Client: The target is a DUF302 domain-containing protein from Bacteroidota: MNANRLIIEHVSPYDVTTTVEKLVAVATLKEWQNPAIHNLQQSLAKAGKEVLPVQVIEICKPEYSGKMLEKSDERIVSVMMPCRISVYEKEDGKTYVALLNMVDMVTGLSPVALEAISGATKESMEIVKSVIGPF

The starting nanobody, numbered sequentially, is: QVQLQESGGGLVQAGGSLRLSCAASGSTSGVTLYGWYRQAPGKQRELVAVIHGGVTVYADSVKGRFTISRDNAKNTVYLQMDSLRPEDTAVYYCNAEELYGNPRSYWGQGTQVTVSS

The predicted pose of the binder on its target:
Amino acid sequence: MNANRLIIEHVSPYDVTTTVEKLVAVATLKEWQNPAIHNLQQSLAKAGKEVLPVQVIEICKPEYSGKMLEKSDERIVSVMMPCRISVYEKEDGKTYVALLNMVDMVTGLSPVALEAISGATKESMEIVKSVIGPF
Amino acid sequence: QVQLQESGGGLVQAGGSLRLSCAASGSTSGVTLYGWYRQAPGKQRELVAVIHGGVTVYADSVKGRFTISRDNAKNTVYLQMDSLRPEDTAVYYCNAEELYGNPRSYWGQGTQVTVSS
């Protein structure tokens, strides 16, 4: 099994801080709501552990999440919600952006839920492409 | 809590300029993102511009005409609006977001901008 099919990773031309700032600003412009940022480097530093920069952006668009959670049996997909974009530095000194290919992680969903997951994934990719360039 | 107060709205002829100000007060140290929104009569509120850290982005309808900026010393965000058009007529709202820890969203009361032809 190729784990890279489920996680999409690309290089950013910016450092972690600038990449995060641009992604959240663009997501806000596109009316994604309730943005939140987890600074995992800072959290680990509080526990006495040193890592390179890593932050996780959470964003939500109710038009997608409402449809994904509409049917009781489909609420299992909430384990992948809200949409998350990870931004981190590797040992090569480069900054990377990663997100889940949520469509490939589930089977047996209704057409409405699949369309919503596909829309959320596509729009999240468009946000990332607008900041780091095409891929 | 964060309180936002907009000012600088008014009546201006098409082609003119206005500068809106948004003074932020209260517990502002956690705020990292400011936005300007507008709402015209009978329309939904729409985002105009965002400043987040050192990054600015603009709605296509205002790109090249509007500039968002921030004075950290005065805890104030500005929207410089140039080459105004009648379709820019709206109530303009300042928004502030805390993104780290417990995310919170704050809104001002709005300031009216009217652009006459």

Consultant: Every structure and effect on binding here is computed rather than measured, from a prediction model's assessment of the interface.

Client: What do V55T in the binder's CDR2 and E97Q in its CDR3 do?

Consultant: Predicted binding is improved, and this variant becomes the reference. T55 keeps valine's contacts with target E21 and K22 and adds A25 on the same helix. E97 has no steady contact, whereas the neutral Q97 grazes target T28 and P35. Either replacement could account for the gain.

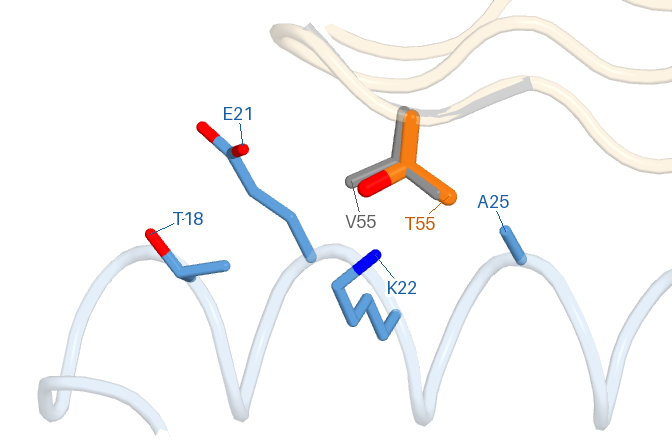
V55T beside target T18, E21, K22 and A25, with the old side chain gray, the new one orange and target residues blue. These views use one predicted model apiece and draw its polar contacts as dashes; the discussion ignores those that don't recur across predictions.

Client: What about Q97E with P103G, both in CDR3?

Consultant: This variant is expected to be a much weaker binder. It has no reliable placement, so its contacts cannot be read. Restoring the charge may hurt, as may swapping a rigid proline that rests on target A36 for flexible glycine.

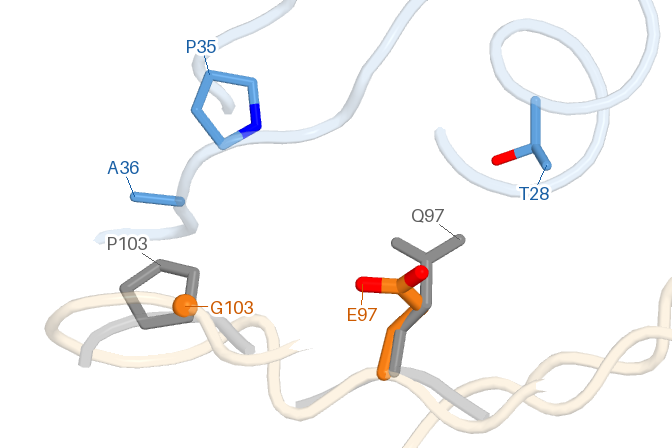
P103G and Q97E with target T28, P35 and A36.

Client: And G53F in CDR2 with L99G in CDR3?

Consultant: Predicted binding is greatly reduced. F53 leans on target E21, which glycine only brushes, but G99 loses leucine's packing against target P35 and I37 and its backbone hydrogen bond to I37. The binder shifts, gaining some contacts but breaking the hydrogen bonds from its G54 and Y100 to target E21 and Q55, respectively. L99 may therefore be an anchor.

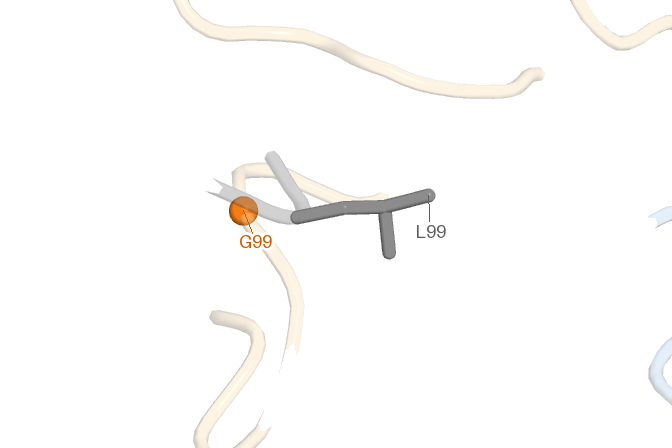
L99G, with the old binder laid onto the new pose and no target residue near enough to draw.

Client: How does L33R in CDR1 fare with Y100F in CDR3?

Consultant: It is a far poorer predicted binder. F100 still lies against target I37 and N39 but lacks the hydroxyl that bonds to target Q55. R33 adds a hydrogen bond to the existing contact with target T28, yet brings charge to a largely nonpolar patch. Either could be costly. Binder T55 also gains a bond to target E21, while H52 loses its own.

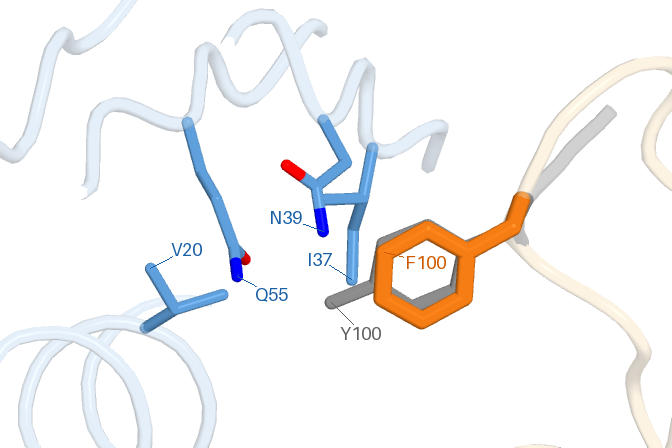
Y100F with target V20, I37, N39 and Q55.

Client: What happens with V57I in CDR2 and G101A in CDR3?

Consultant: The variant is predicted to bind more weakly. I57 adds target V26 to valine's contacts with A25 and L29, but binder L33 loses its hold on target T28. A101, like glycine, only skims target I37. Extra bulk may disturb the fit along the helix, or the loop may need glycine's flexibility.

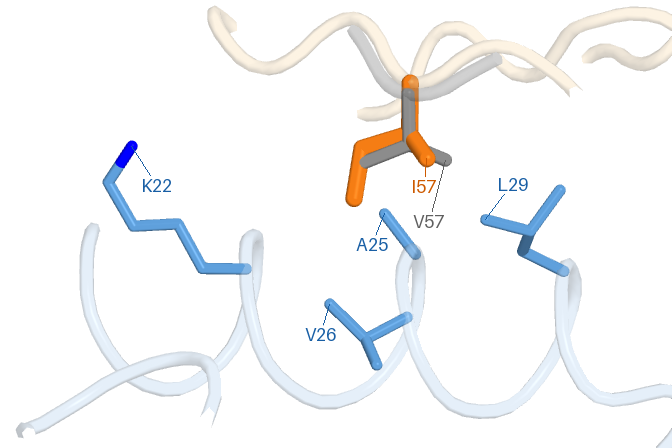
V57I with target K22, A25, V26 and L29.

Client: And V50I in CDR2 together with L99F?

Consultant: Predicted binding is reduced. F99 keeps the packing and backbone bond with target I37, trading P35 for V24 and N34. I50 retains target T28 but loses A25, and binder L33 and framework L47 both lose their packing against T28. The larger side chains may unseat this part of the binder.

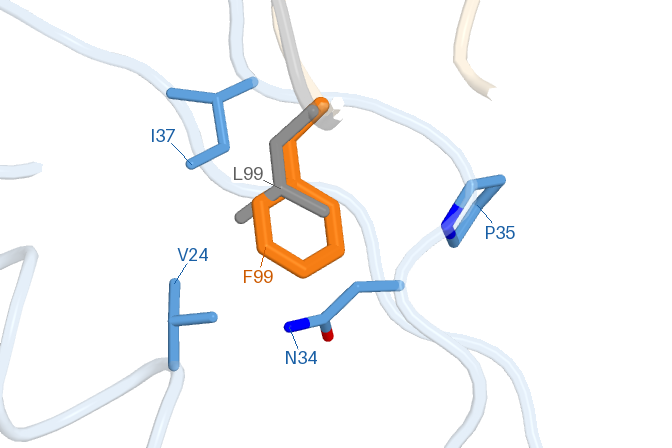
L99F with target V24, N34, P35 and I37.

Client: What of Y58L in CDR2 with P103L?

Consultant: It is inferior to the reference by the score. Binder position 58 still grazes target L29, and 103 still rests on target A36, so the contacts do not explain the drop.

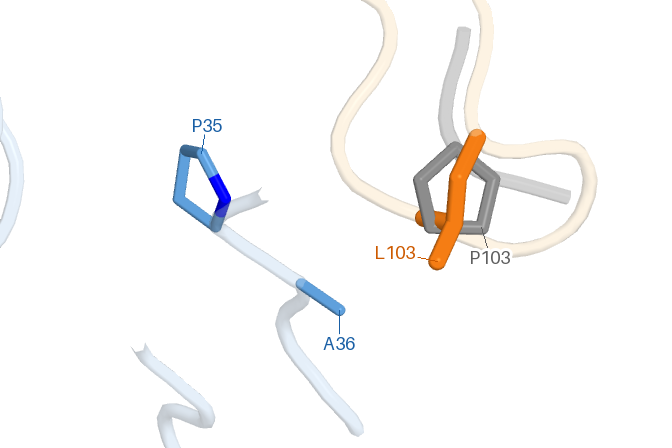
P103L with target P35 and A36.

Client: How about H52F and V57A, both in CDR2?

Consultant: This variant is predicted to bind more tightly and becomes the reference. F52 gives up histidine's hydrogen bond to the backbone of target E21, but stays against E21 and V24 and reaches I37. A nonpolar ring plausibly suits this hydrophobic patch between helix and strand. The smaller A57 keeps target L29 and releases A25. Binder T55 gains a hydrogen bond to target E21, while binder L33 and V50 ease off target T28.

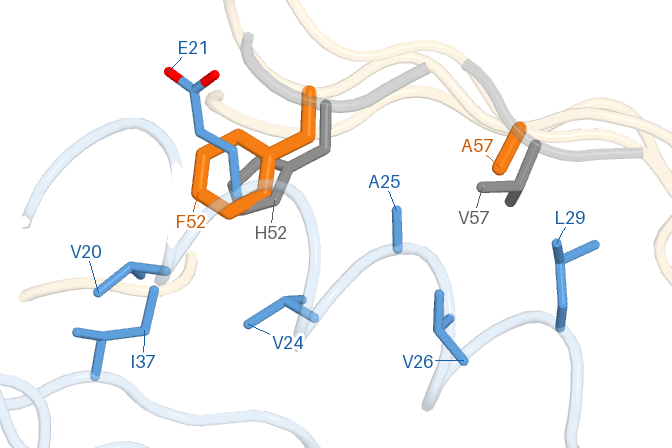
H52F and V57A with target E21, V24, A25, L29 and I37.

Client: What do T32S and L33M in CDR1 do?

Consultant: They give a better predicted binder, and both carry forward into the reference. Position 32 has no steady contact either way. M33 settles against target V24 and T28, which leucine hardly reaches. Its longer, flexible side chain is the likelier cause, though the pair is not separated here.

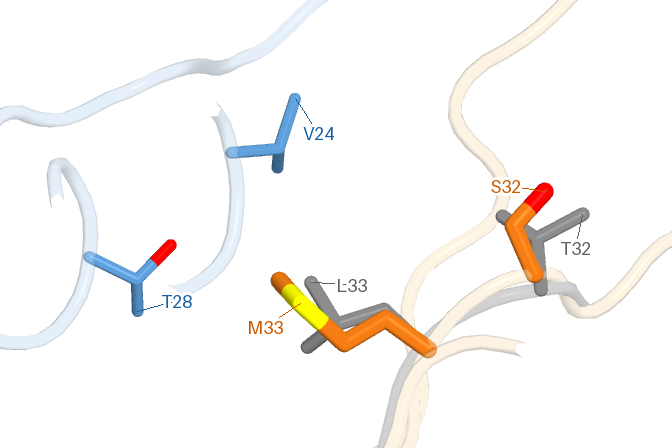
L33M and T32S with target V24 and T28.

Client: And F52R with Y100G?

Consultant: Predicted binding is sharply reduced, and the modelled placement is too uncertain to interpret. The variant removes one ring from target E21, V24 and I37 and another from target I37, N39 and Q55, probably stripping out much of the interface's core.

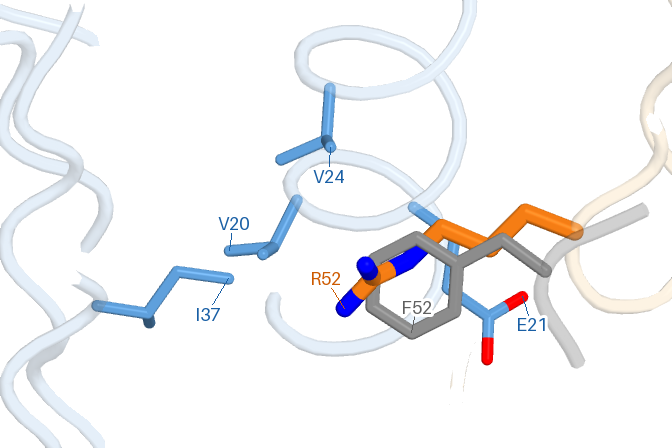
F52R with target V20, E21, V24 and I37.

Client: What if L99F is paired with Y58W?

Consultant: Predicted binding is essentially unchanged, so the reference stays. W58, like tyrosine, only brushes target L29. F99 preserves leucine's contacts and backbone bond and adds target V24, which binder M33 loses. That looks like an even trade, and hints that V50I contributes to the earlier drop with L99F, although the reference differs.

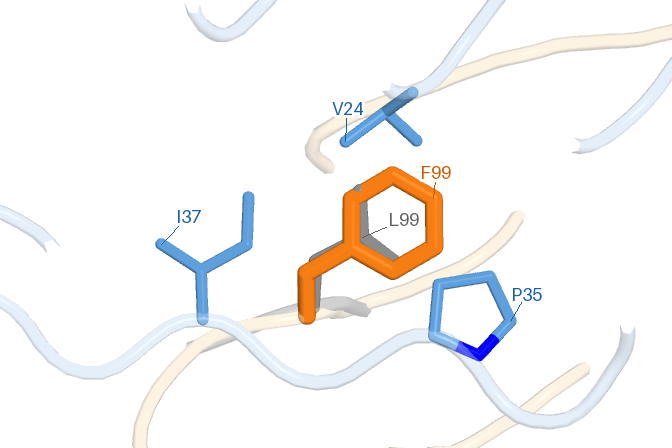
L99F with target V24, P35 and I37.

Client: How does V50I fare with L99E?

Consultant: The variant is predicted to bind far more weakly. I50 keeps target A25 and adds T28, but E99 loses all steady contact, and binder Y100 comes away from target N39 and Q55. A carboxylate probably fits poorly against the target's nonpolar P35 and I37.

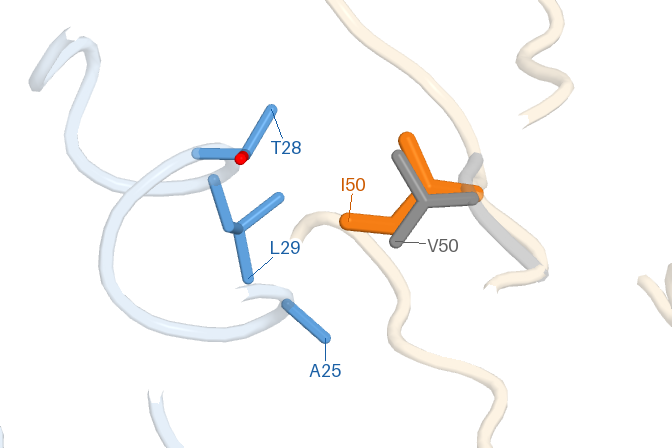
V50I with target A25, T28 and L29.

Client: What about V31I in CDR1 and R104K in CDR3?

Consultant: The variant is about level by the score and is not kept. Neither position steadily touches the target before or after these conservative replacements.

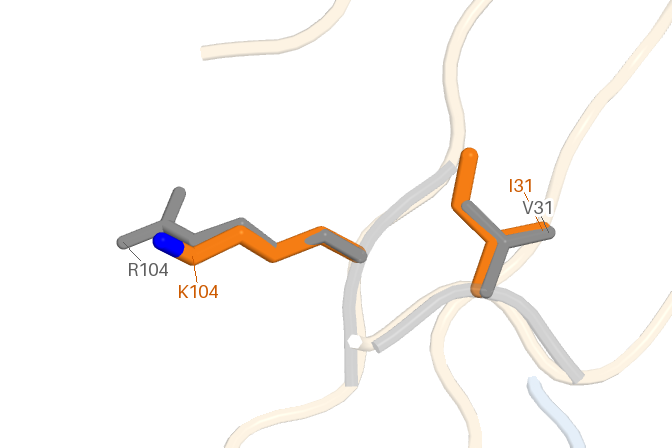
V31I and R104K, with no target residue near enough to draw.

Client: And M33L with F52H?

Consultant: This is expected to be a much weaker binder. L33 retreats to a faint touch on target V24 and T28. H52 regains its bond to the backbone of target E21 but loses I37, and binder T55 loses its bond to E21. Closer contact between binder Q97 and target P35 does not compensate. This supports M33 and F52 as a pair, without apportioning credit.

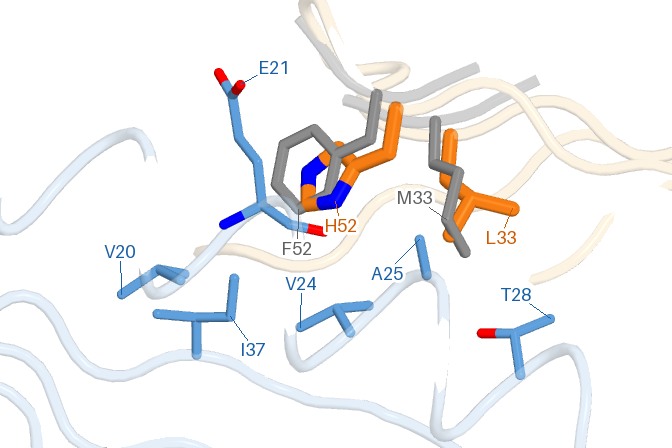
F52H and M33L with target E21, V24, T28 and I37.

Client: What does F52R do alongside G54T in CDR2?

Consultant: The variant is far inferior by the score. R52 touches target E21 but abandons V24 and I37, so opposite charge seems a poor substitute for nonpolar packing. T54 loses glycine's backbone hydrogen bond to E21, perhaps by restricting the turn, and binder A57 leaves target L29.

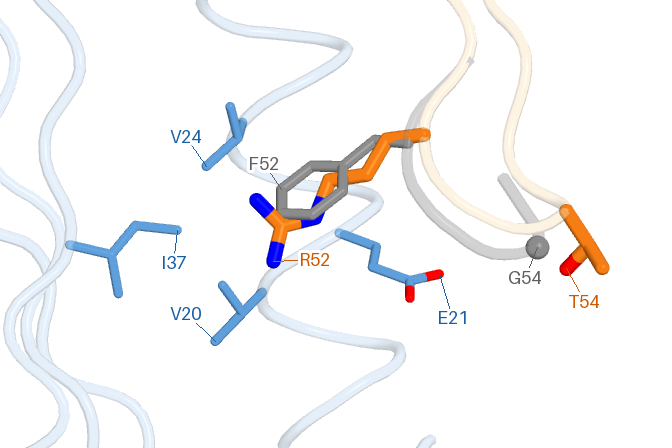
F52R and G54T with target V20, E21, V24 and I37.

Client: And S29G in CDR1 with A57V?

Consultant: Predicted binding is about the same, and the reference stands. Binder position 29 makes no steady contact either way. V57 keeps target L29 and regains A25 to no evident benefit, suggesting that H52F matters more than V57A in their joint gain.

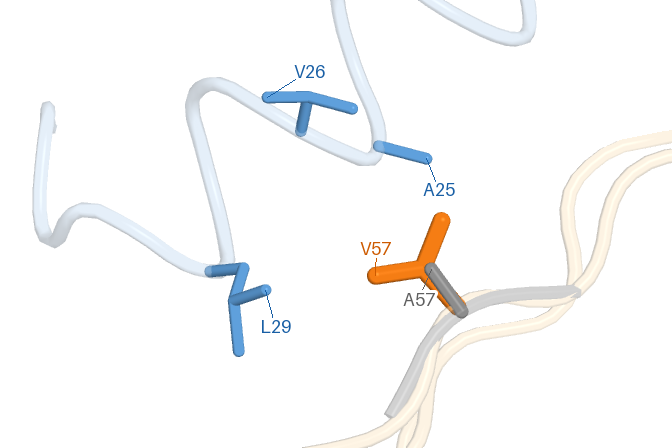
A57V with target A25, V26 and L29.

Client: Which design comes out best overall?

Consultant: The one carrying T32S, L33M, H52F, V55T, V57A and E97Q, a far better predicted binder than the start, with a confidently modelled interface: QVQLQESGGGLVQAGGSLRLSCAASGSTSGVSMYGWYRQAPGKQRELVAVIFGGTTAYADSVKGRFTISRDNAKNTVYLQMDSLRPEDTAVYYCNAQELYGNPRSYWGQGTQVTVSS

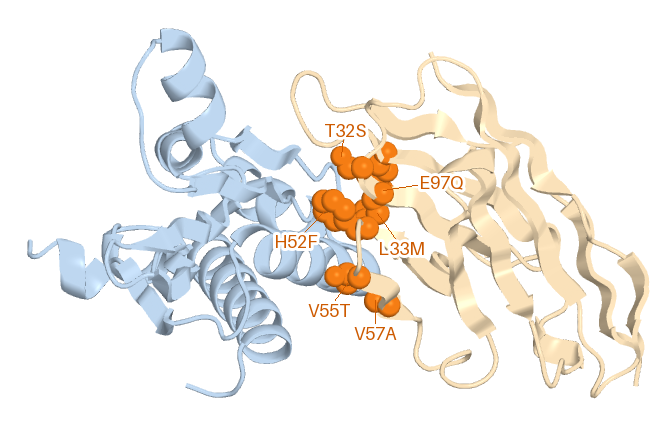
The final complex, with the target pale blue, the binder pale orange and side chains that differ from the start as orange spheres.

Client: What does this target want from a binder?

Consultant: The predictions favor nonpolar coverage of its helix and neighboring strand, edged with hydrogen bonds. Along the helix, that means a flexible methionine at binder position 33 against target V24 and T28, and phenylalanine at 52 bridging to target I37. Binder G54 and T55 bond to target E21, while L47, V50 and a small alanine or valine at 57 cover target A25, T28 and L29.

At the strand, they favor leucine or possibly phenylalanine at binder 99, with its backbone bonded to target I37, tyrosine at 100 to reach target Q55, and proline at 103 against target A36. They disfavor charge at binder 33, 52, 99 and perhaps 97, glycine at 99, 100 or 103, and added bulk at 50 or 54. Because the replacements come in pairs, these single-position preferences remain inferences.